Biochemist: The target is a nucleotidyltransferase from unclassified Candidatus Dependentiae, possibly one domain of it: MMKQDLKLVFDQLDHALTRLEEAVLQPKSQSRVEVDGTIQRFEFCIELFWKVLKKKLFDEYGIEVSGPKKVMQQAYASKLINDEKIWLKMLDDRNLTSHTYDEELADEIYHNIKKYVPFLRTELQQILLKNDEK

The starting binder is: SLEEKFVKAFKEFERLEDQIFAFARHHHHHHHHHEDELQSLQHKNNEIFRQLLRLLDEMDDEDEEKKKHHH

This is the structural model for those sequences.
Amino acid sequence: MMKQDLKLVFDQLDHALTRLEEAVLQPKSQSRVEVDGTIQRFEFCIELFWKVLKKKLFDEYGIEVSGPKKVMQQAYASKLINDEKIWLKMLDDRNLTSHTYDEELADEIYHNIKKYVPFLRTELQQILLKNDEK
Amino acid sequence: SLEEKFVKAFKEFERLEDQIFAFARHHHHHHHHHEDELQSLQHKNNEIFRQLLRLLDEMDDEDEEKKKHHH
């Protein structure tokens, strides 16, 4: 059974990821506004993911870590997530979007997000599956 | 509570996002006339996004305080 406070954040993460999936499924070229909005949805998903993982590490393993990079590294070591390199790349992309106005960089990150989205969905399903077994 | 504030802010964020995406898809070829509306929506959306990030940090800080009281 999922704890009540963790369930709240999981529900919000699943919903946020669904909306990100919708944004990247647009069939035609997207306006600058839609690209920027999609990147913002991605940033939010990554924030929620590392907060969920931080809570699971403490609740299930008694592991206390701070900061998104350390959380992802420890979550990988604890087998809560797969492919540490992809997760760290996603954190780098999130950080770049908050500090740079550069259309080429934004377009590159947007294209990366399209590849990240299926991976994120699979990871969330795996995290939820392990949570349900407890 | 912080959780109630978070859920409320998240719903408002989604509402503003829907308006922004609908605006961009509907007006992208005649957009000069509507630029002020889009900028106002984007400003409000950015404010709520930052509020969401602050609420996540506050909820995380609250959990850390509880940990200190349990050892």

Structural biologist: Every structure and outcome here is a computed prediction, not an experimental measurement.

Biochemist: The first mutant is K67R, in the binder's second helix, where the lysine rests against target F58. Is predicted binding better after it, or not?

Structural biologist: Better, so this becomes the parent. Arginine keeps the F58 contact, though it also nears the like charge of target K55. Its flat guanidinium group may suit the aromatic ring better than an amine does.

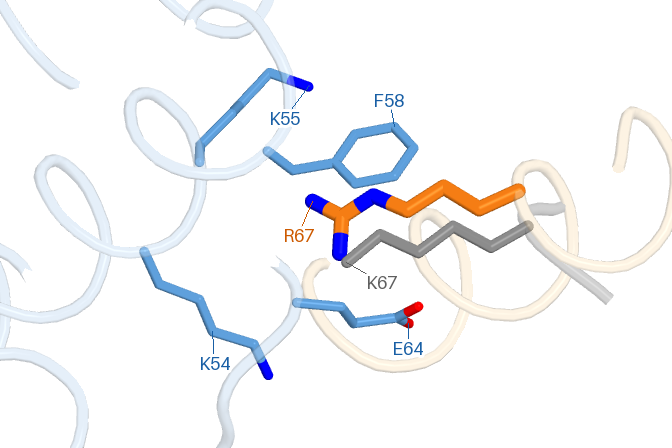
K67R with target K54, K55, F58 and E64; close-ups show the old side chain gray, the new one orange and target residues blue. Each close-up shows one of several predicted models, with close polar atoms joined by dashes; the text follows the consensus of the predictions, so the two can differ.

Biochemist: Next is I20M+N45F. Binder I20, in the first helix, grazes target V33, and N45, in the second, hydrogen-bonds to target Q40. Is the mutant predicted to bind better?

Structural biologist: No, far worse, so the parent stays. Methionine meets V33 and phenylalanine lies against Q40, but the hydrogen bond goes, as does binder F13's contact with Q40. The ring may crowd that spot, though I can't separate the two mutations.

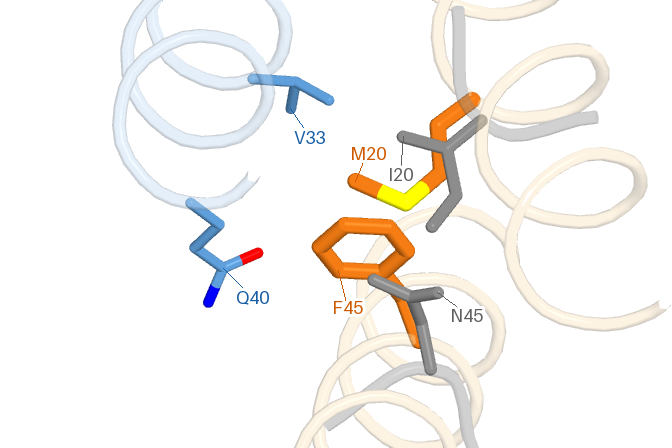
I20M+N45F with target V33 and Q40.

Biochemist: In E3F+L52Y, the first-helix glutamate touches target L8 and the second-helix leucine touches target F44. Does the modelled hold change?

Structural biologist: Yes, it weakens greatly, and neither is adopted. F3 still meets L8, while Y52 touches target F44 and L48 and hydrogen-bonds to Q12. Tyrosine may be too bulky for this hydrophobic patch despite the added bond, but either mutation could be responsible.

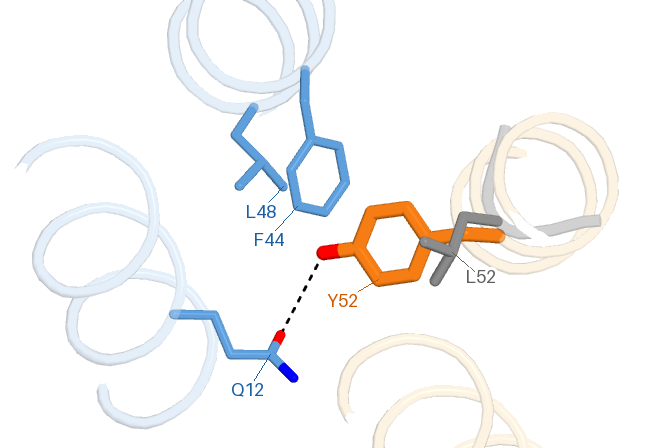
L52Y with target Q12, F44 and L48.

Biochemist: N45W+L53V replaces the asparagine bonded to target Q40 and a second-helix leucine lying against target E47. On the predictions, would you keep it or drop it?

Structural biologist: Drop it; computed binding suffers badly. Tryptophan covers target G37 and Q40 without the hydrogen bond, and binder F13 and F49 both lose Q40. The shorter valine hardly reaches E47. Crowding around Q40 is again plausible, as is lost packing at 53.

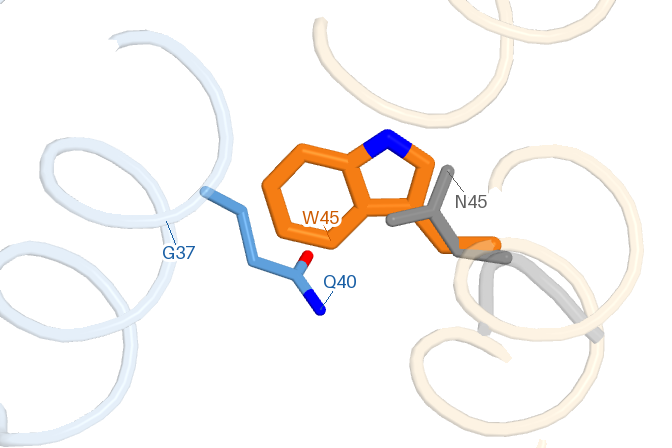
N45W with target G37 and Q40.

Biochemist: A24E changes a first-helix alanine that sits against target V33. Is it a stronger or weaker predicted binder than the parent?

Structural biologist: A weaker one, so alanine stays. Glutamate keeps V33 and adds a hydrogen bond to target S31. That may not repay the cost of placing a charge beside a hydrophobic valine and near the acidic target E34.

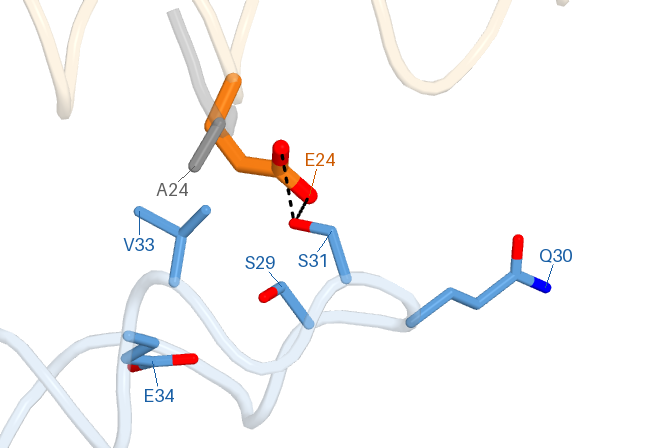
A24E with target S29, Q30, S31, V33 and E34.

Biochemist: Now F13W+L53M. The first-helix phenylalanine touches target Q40, and the leucine touches target E47. Is modelled binding better, or not?

Structural biologist: Better, and both enter the parent. Tryptophan spreads across target Q40, R41 and F44 and hydrogen-bonds to Q40, which phenylalanine's ring cannot do. Methionine reaches target E43 as well as E47. Fuller coverage probably outweighs the lost salt bridge from binder D60 to target K51, though neither mutation can take sole credit.

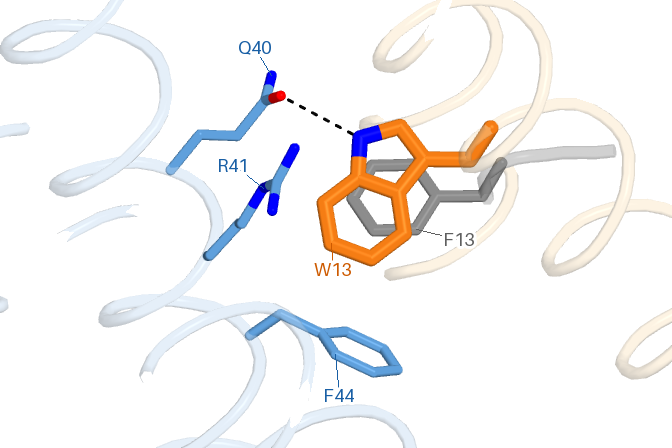
F13W with target Q40, R41 and F44.

Biochemist: Binder F21, in the first helix, lies against target Q26, V33, E34, G37 and R41. Does F21Y improve predicted binding?

Structural biologist: No, it's about the same, and phenylalanine stays. Tyrosine retains only E34 and G37, and its hydroxyl finds no hydrogen bond with the target. The narrower footprint doesn't explain the unchanged outcome.

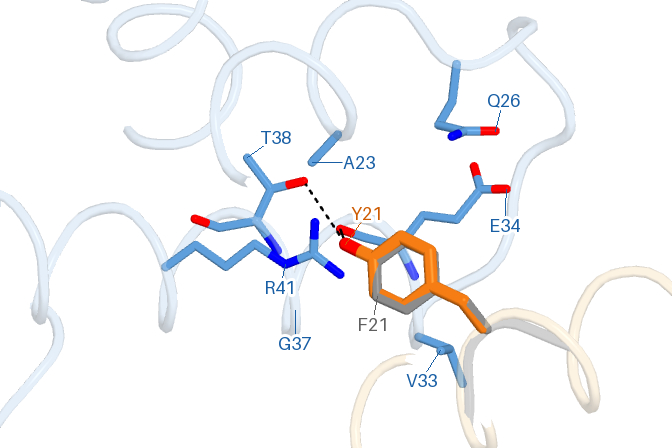
F21Y with target A23, Q26, V33, E34, G37, T38 and R41.

Biochemist: E64R reverses the charge of a second-helix glutamate that forms a salt bridge with target K54. Does the binder hold on any differently in the model?

Structural biologist: Not really, so the parent stands. The bridge gives way to neighboring positive charges without evident cost. This peripheral pair is probably exposed enough for water to screen it.

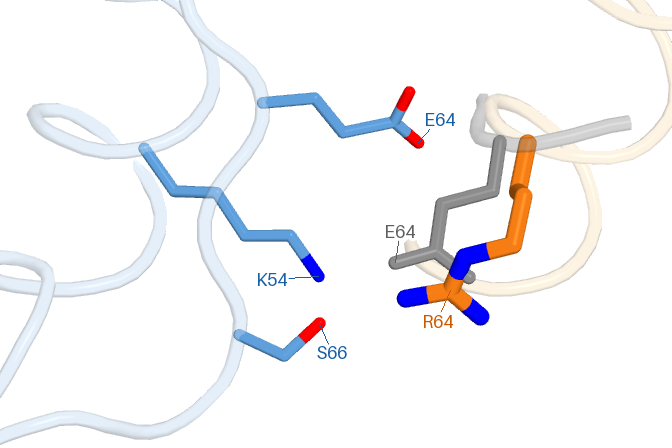
Binder E64R with the target's K54, E64 and S66.

Biochemist: Then comes E3F+E17Q. In this parent, binder E3 sits near the like charge of target D5. Binder E17, also in the first helix, forms salt bridges with target R19 and R41. Keep it or drop it?

Structural biologist: Keep it; predicted binding improves, making this the parent. F3 lies against target L8 and Q12, while Q17 hydrogen-bonds to target Q40 and R41. Removing a repulsion may help, and a neutral amide is cheaper to bury than a carboxylate, but the contributions aren't separable. E3F's presence here points toward L52Y as the earlier problem, although the parent differs.

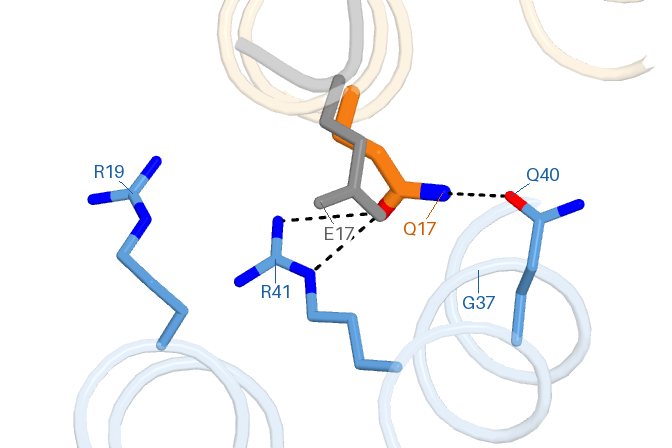
E17Q with target R19, G37, Q40 and R41.

Biochemist: N45V+M59L changes the asparagine bonded to target Q40 and a second-helix methionine with no steady target contact. Is the predicted binding stronger or weaker?

Structural biologist: Neither; it's equivalent, and we leave both behind. Valine only brushes Q40, and L59 remains uninvolved. Binder Q17 gains a hydrogen bond to the backbone of target G37, and binder D18 a salt bridge to target R41, which may offset the lost bond.

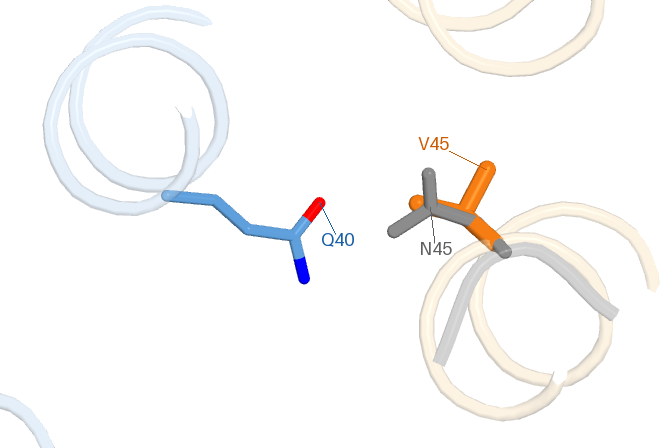
N45V with target Q40.

Biochemist: H28E is in the binder's loop, where histidine has no lasting contact with the target. Is computed binding better, or not?

Structural biologist: Not better; it's essentially unchanged, so histidine remains. Glutamate doesn't engage the target either, and is presumably too distant for its charge to matter.

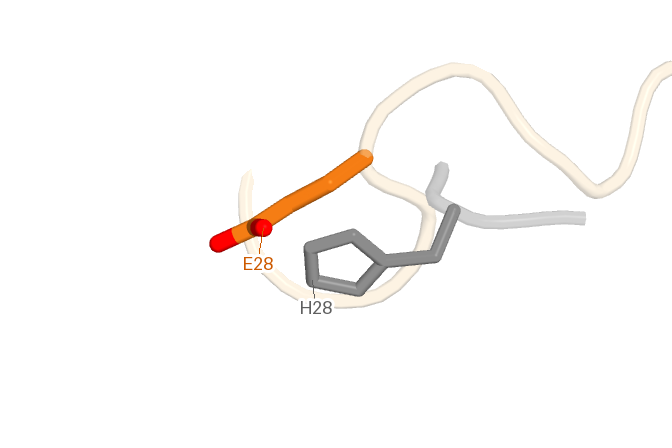
H28E, with no target residue close enough to draw.

Biochemist: W13D+L52K puts charges in place of the tryptophan spanning target Q40, R41 and F44 and the leucine against F44. Is it predicted to bind better?

Structural biologist: No, worse, and it's discarded. Aspartate makes no steady target contact, so the tryptophan's packing and hydrogen bond both vanish. Lysine still touches F44, but brings a charge to a hydrophobic patch. Either change could account for the decline.

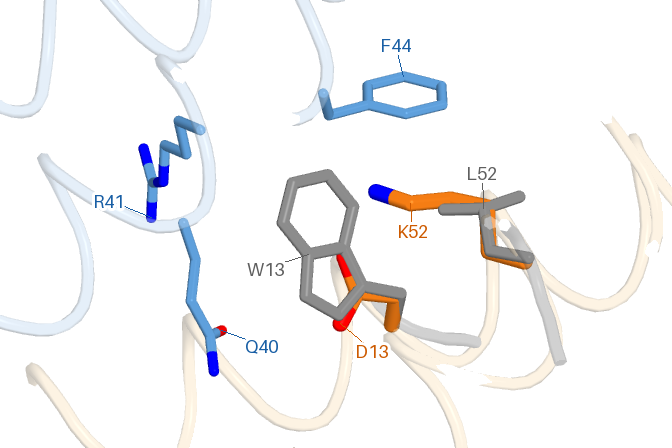
W13D+L52K with target Q40, R41 and F44.

Biochemist: N45T, on its own, replaces the asparagine that hydrogen-bonds to target Q40. Does the predicted hold change?

Structural biologist: Not really, and the parent is retained. Threonine scarcely reaches Q40, and the same Q17 and D18 contacts appear as with valine. The asparagine's bond therefore looks dispensable, suggesting that the aromatic mutants suffered from bulk or from their accompanying mutations.

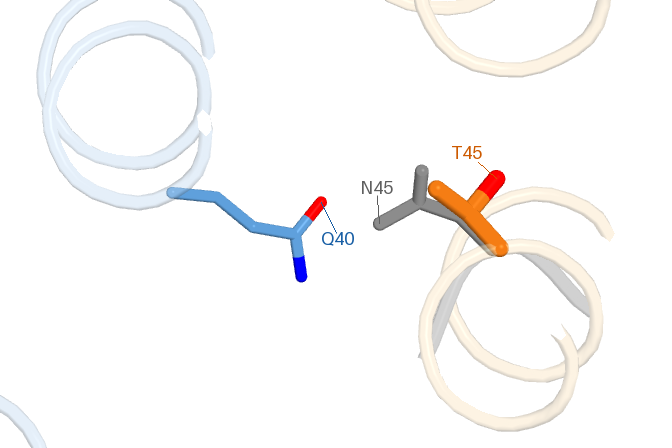
N45T with target Q40.

Biochemist: In L52F+L56R, binder L52 touches target F44, and L56, a turn further along, touches target F44, E47 and L48. Would you keep it or drop it?

Structural biologist: Drop it; modelled binding is far worse, and the binder shifts on the target. F52 still meets F44, but R56 leaves F44 and L48. It touches target E47, hydrogen-bonds to S98 and approaches the positive R94. Binder F3, F6 and F10 all lose target Q12. Extra bulk, a new charge or both probably disrupt the hydrophobic fit.

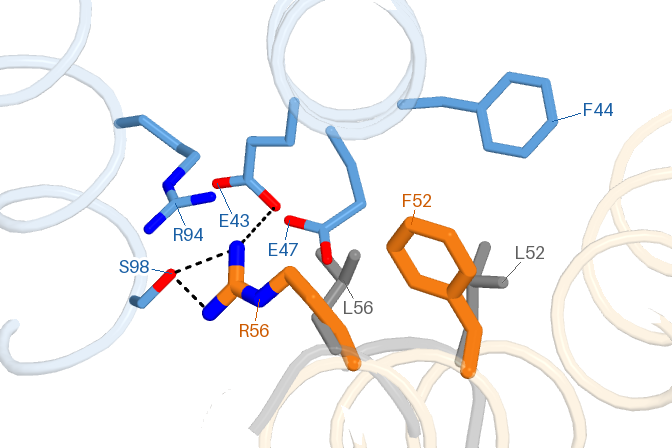
L52F+L56R with target E43, F44, E47, R94 and S98, the old binder laid onto the new pose.

Biochemist: L52V shortens that leucine against target F44. Is it a stronger or weaker binder in the model?

Structural biologist: Neither; it's comparable, so leucine stays. Valine still touches F44, although binder F49 loses that contact. A compact aliphatic side chain seems sufficient here. Tyrosine, phenylalanine and lysine all appear in poorer mutants, but always alongside another mutation.

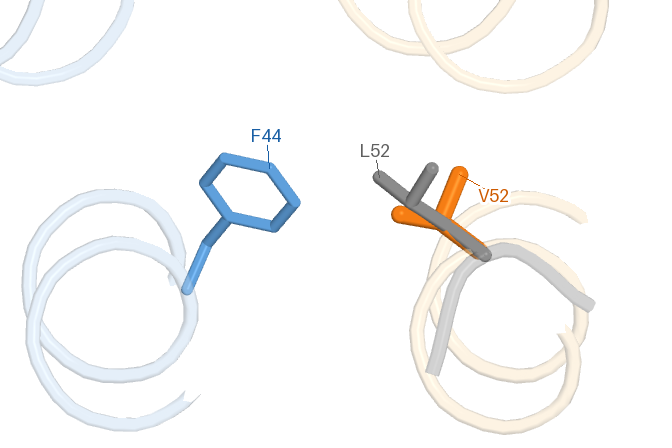
L52V with target F44.

Biochemist: V7Q replaces a first-helix valine that just skims target Q12. Is predicted binding better, or not?

Structural biologist: Not better; it's about the same, and valine stays. Glutamine is equally marginal to Q12, and binder F3 loses its contact there with no apparent penalty. Position 7 probably lies at the interface's rim.

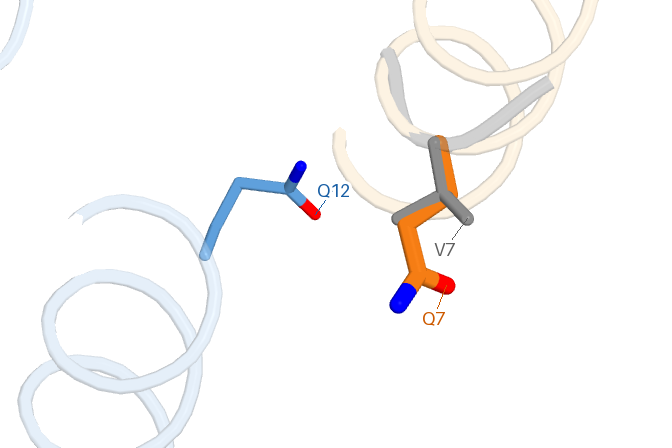
V7Q with target Q12.

Biochemist: Which design is best overall?

Structural biologist: The parent carrying E3F+F13W+E17Q+L53M+K67R, predicted to bind far better than the start, with a confidently modelled interface: SLFEKFVKAFKEWERLQDQIFAFARHHHHHHHHHEDELQSLQHKNNEIFRQLMRLLDEMDDEDEEKRKHHH

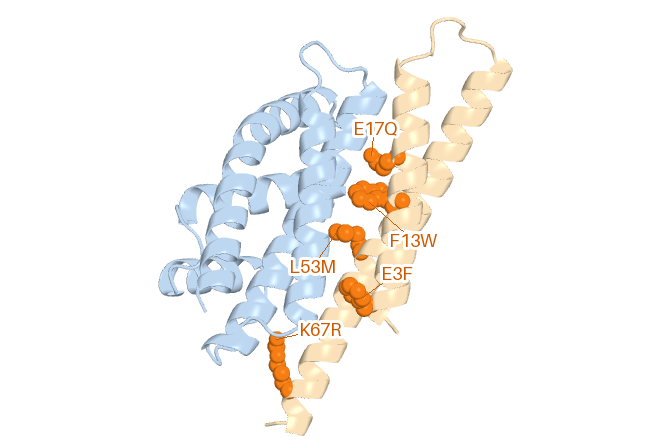
The final complex, with target pale blue, binder pale orange and side chains that differ from the start as orange spheres.

Biochemist: What does this target want from a binder?

Structural biologist: The predictions favor a hydrophobic face around target F44 and L48, supplied by binder F6, F10, W13, F49, L52 and L56, with F3 extending it toward target L8 and Q12. They favor a large aromatic hydrogen-bond donor at 13, a neutral amide at 17 beside target Q40 and R41, and methionine at 53 against target E47. Those choices, like F3, come from paired mutations. Arginine at 67, against target F58, is the one isolated predicted gain.

Binder F21 covers the region around target G37, where tyrosine also serves. Binder E14 and D18 pair with target R19, and R25 with target E34. These salt bridges, like F6, F10 and F49, are never mutated, so their importance is inferred from structure alone. Binder positions 7, 28, 59 and 64 tolerate the changes tried.

The predictions favor small side chains at 24 and 45 and aliphatic ones at 52 and 56. They argue against glutamate at 24 and, less certainly, against aromatic bulk at 45 or 52 and charges at 13, 52 or 56, even when a replacement offers a new hydrogen bond.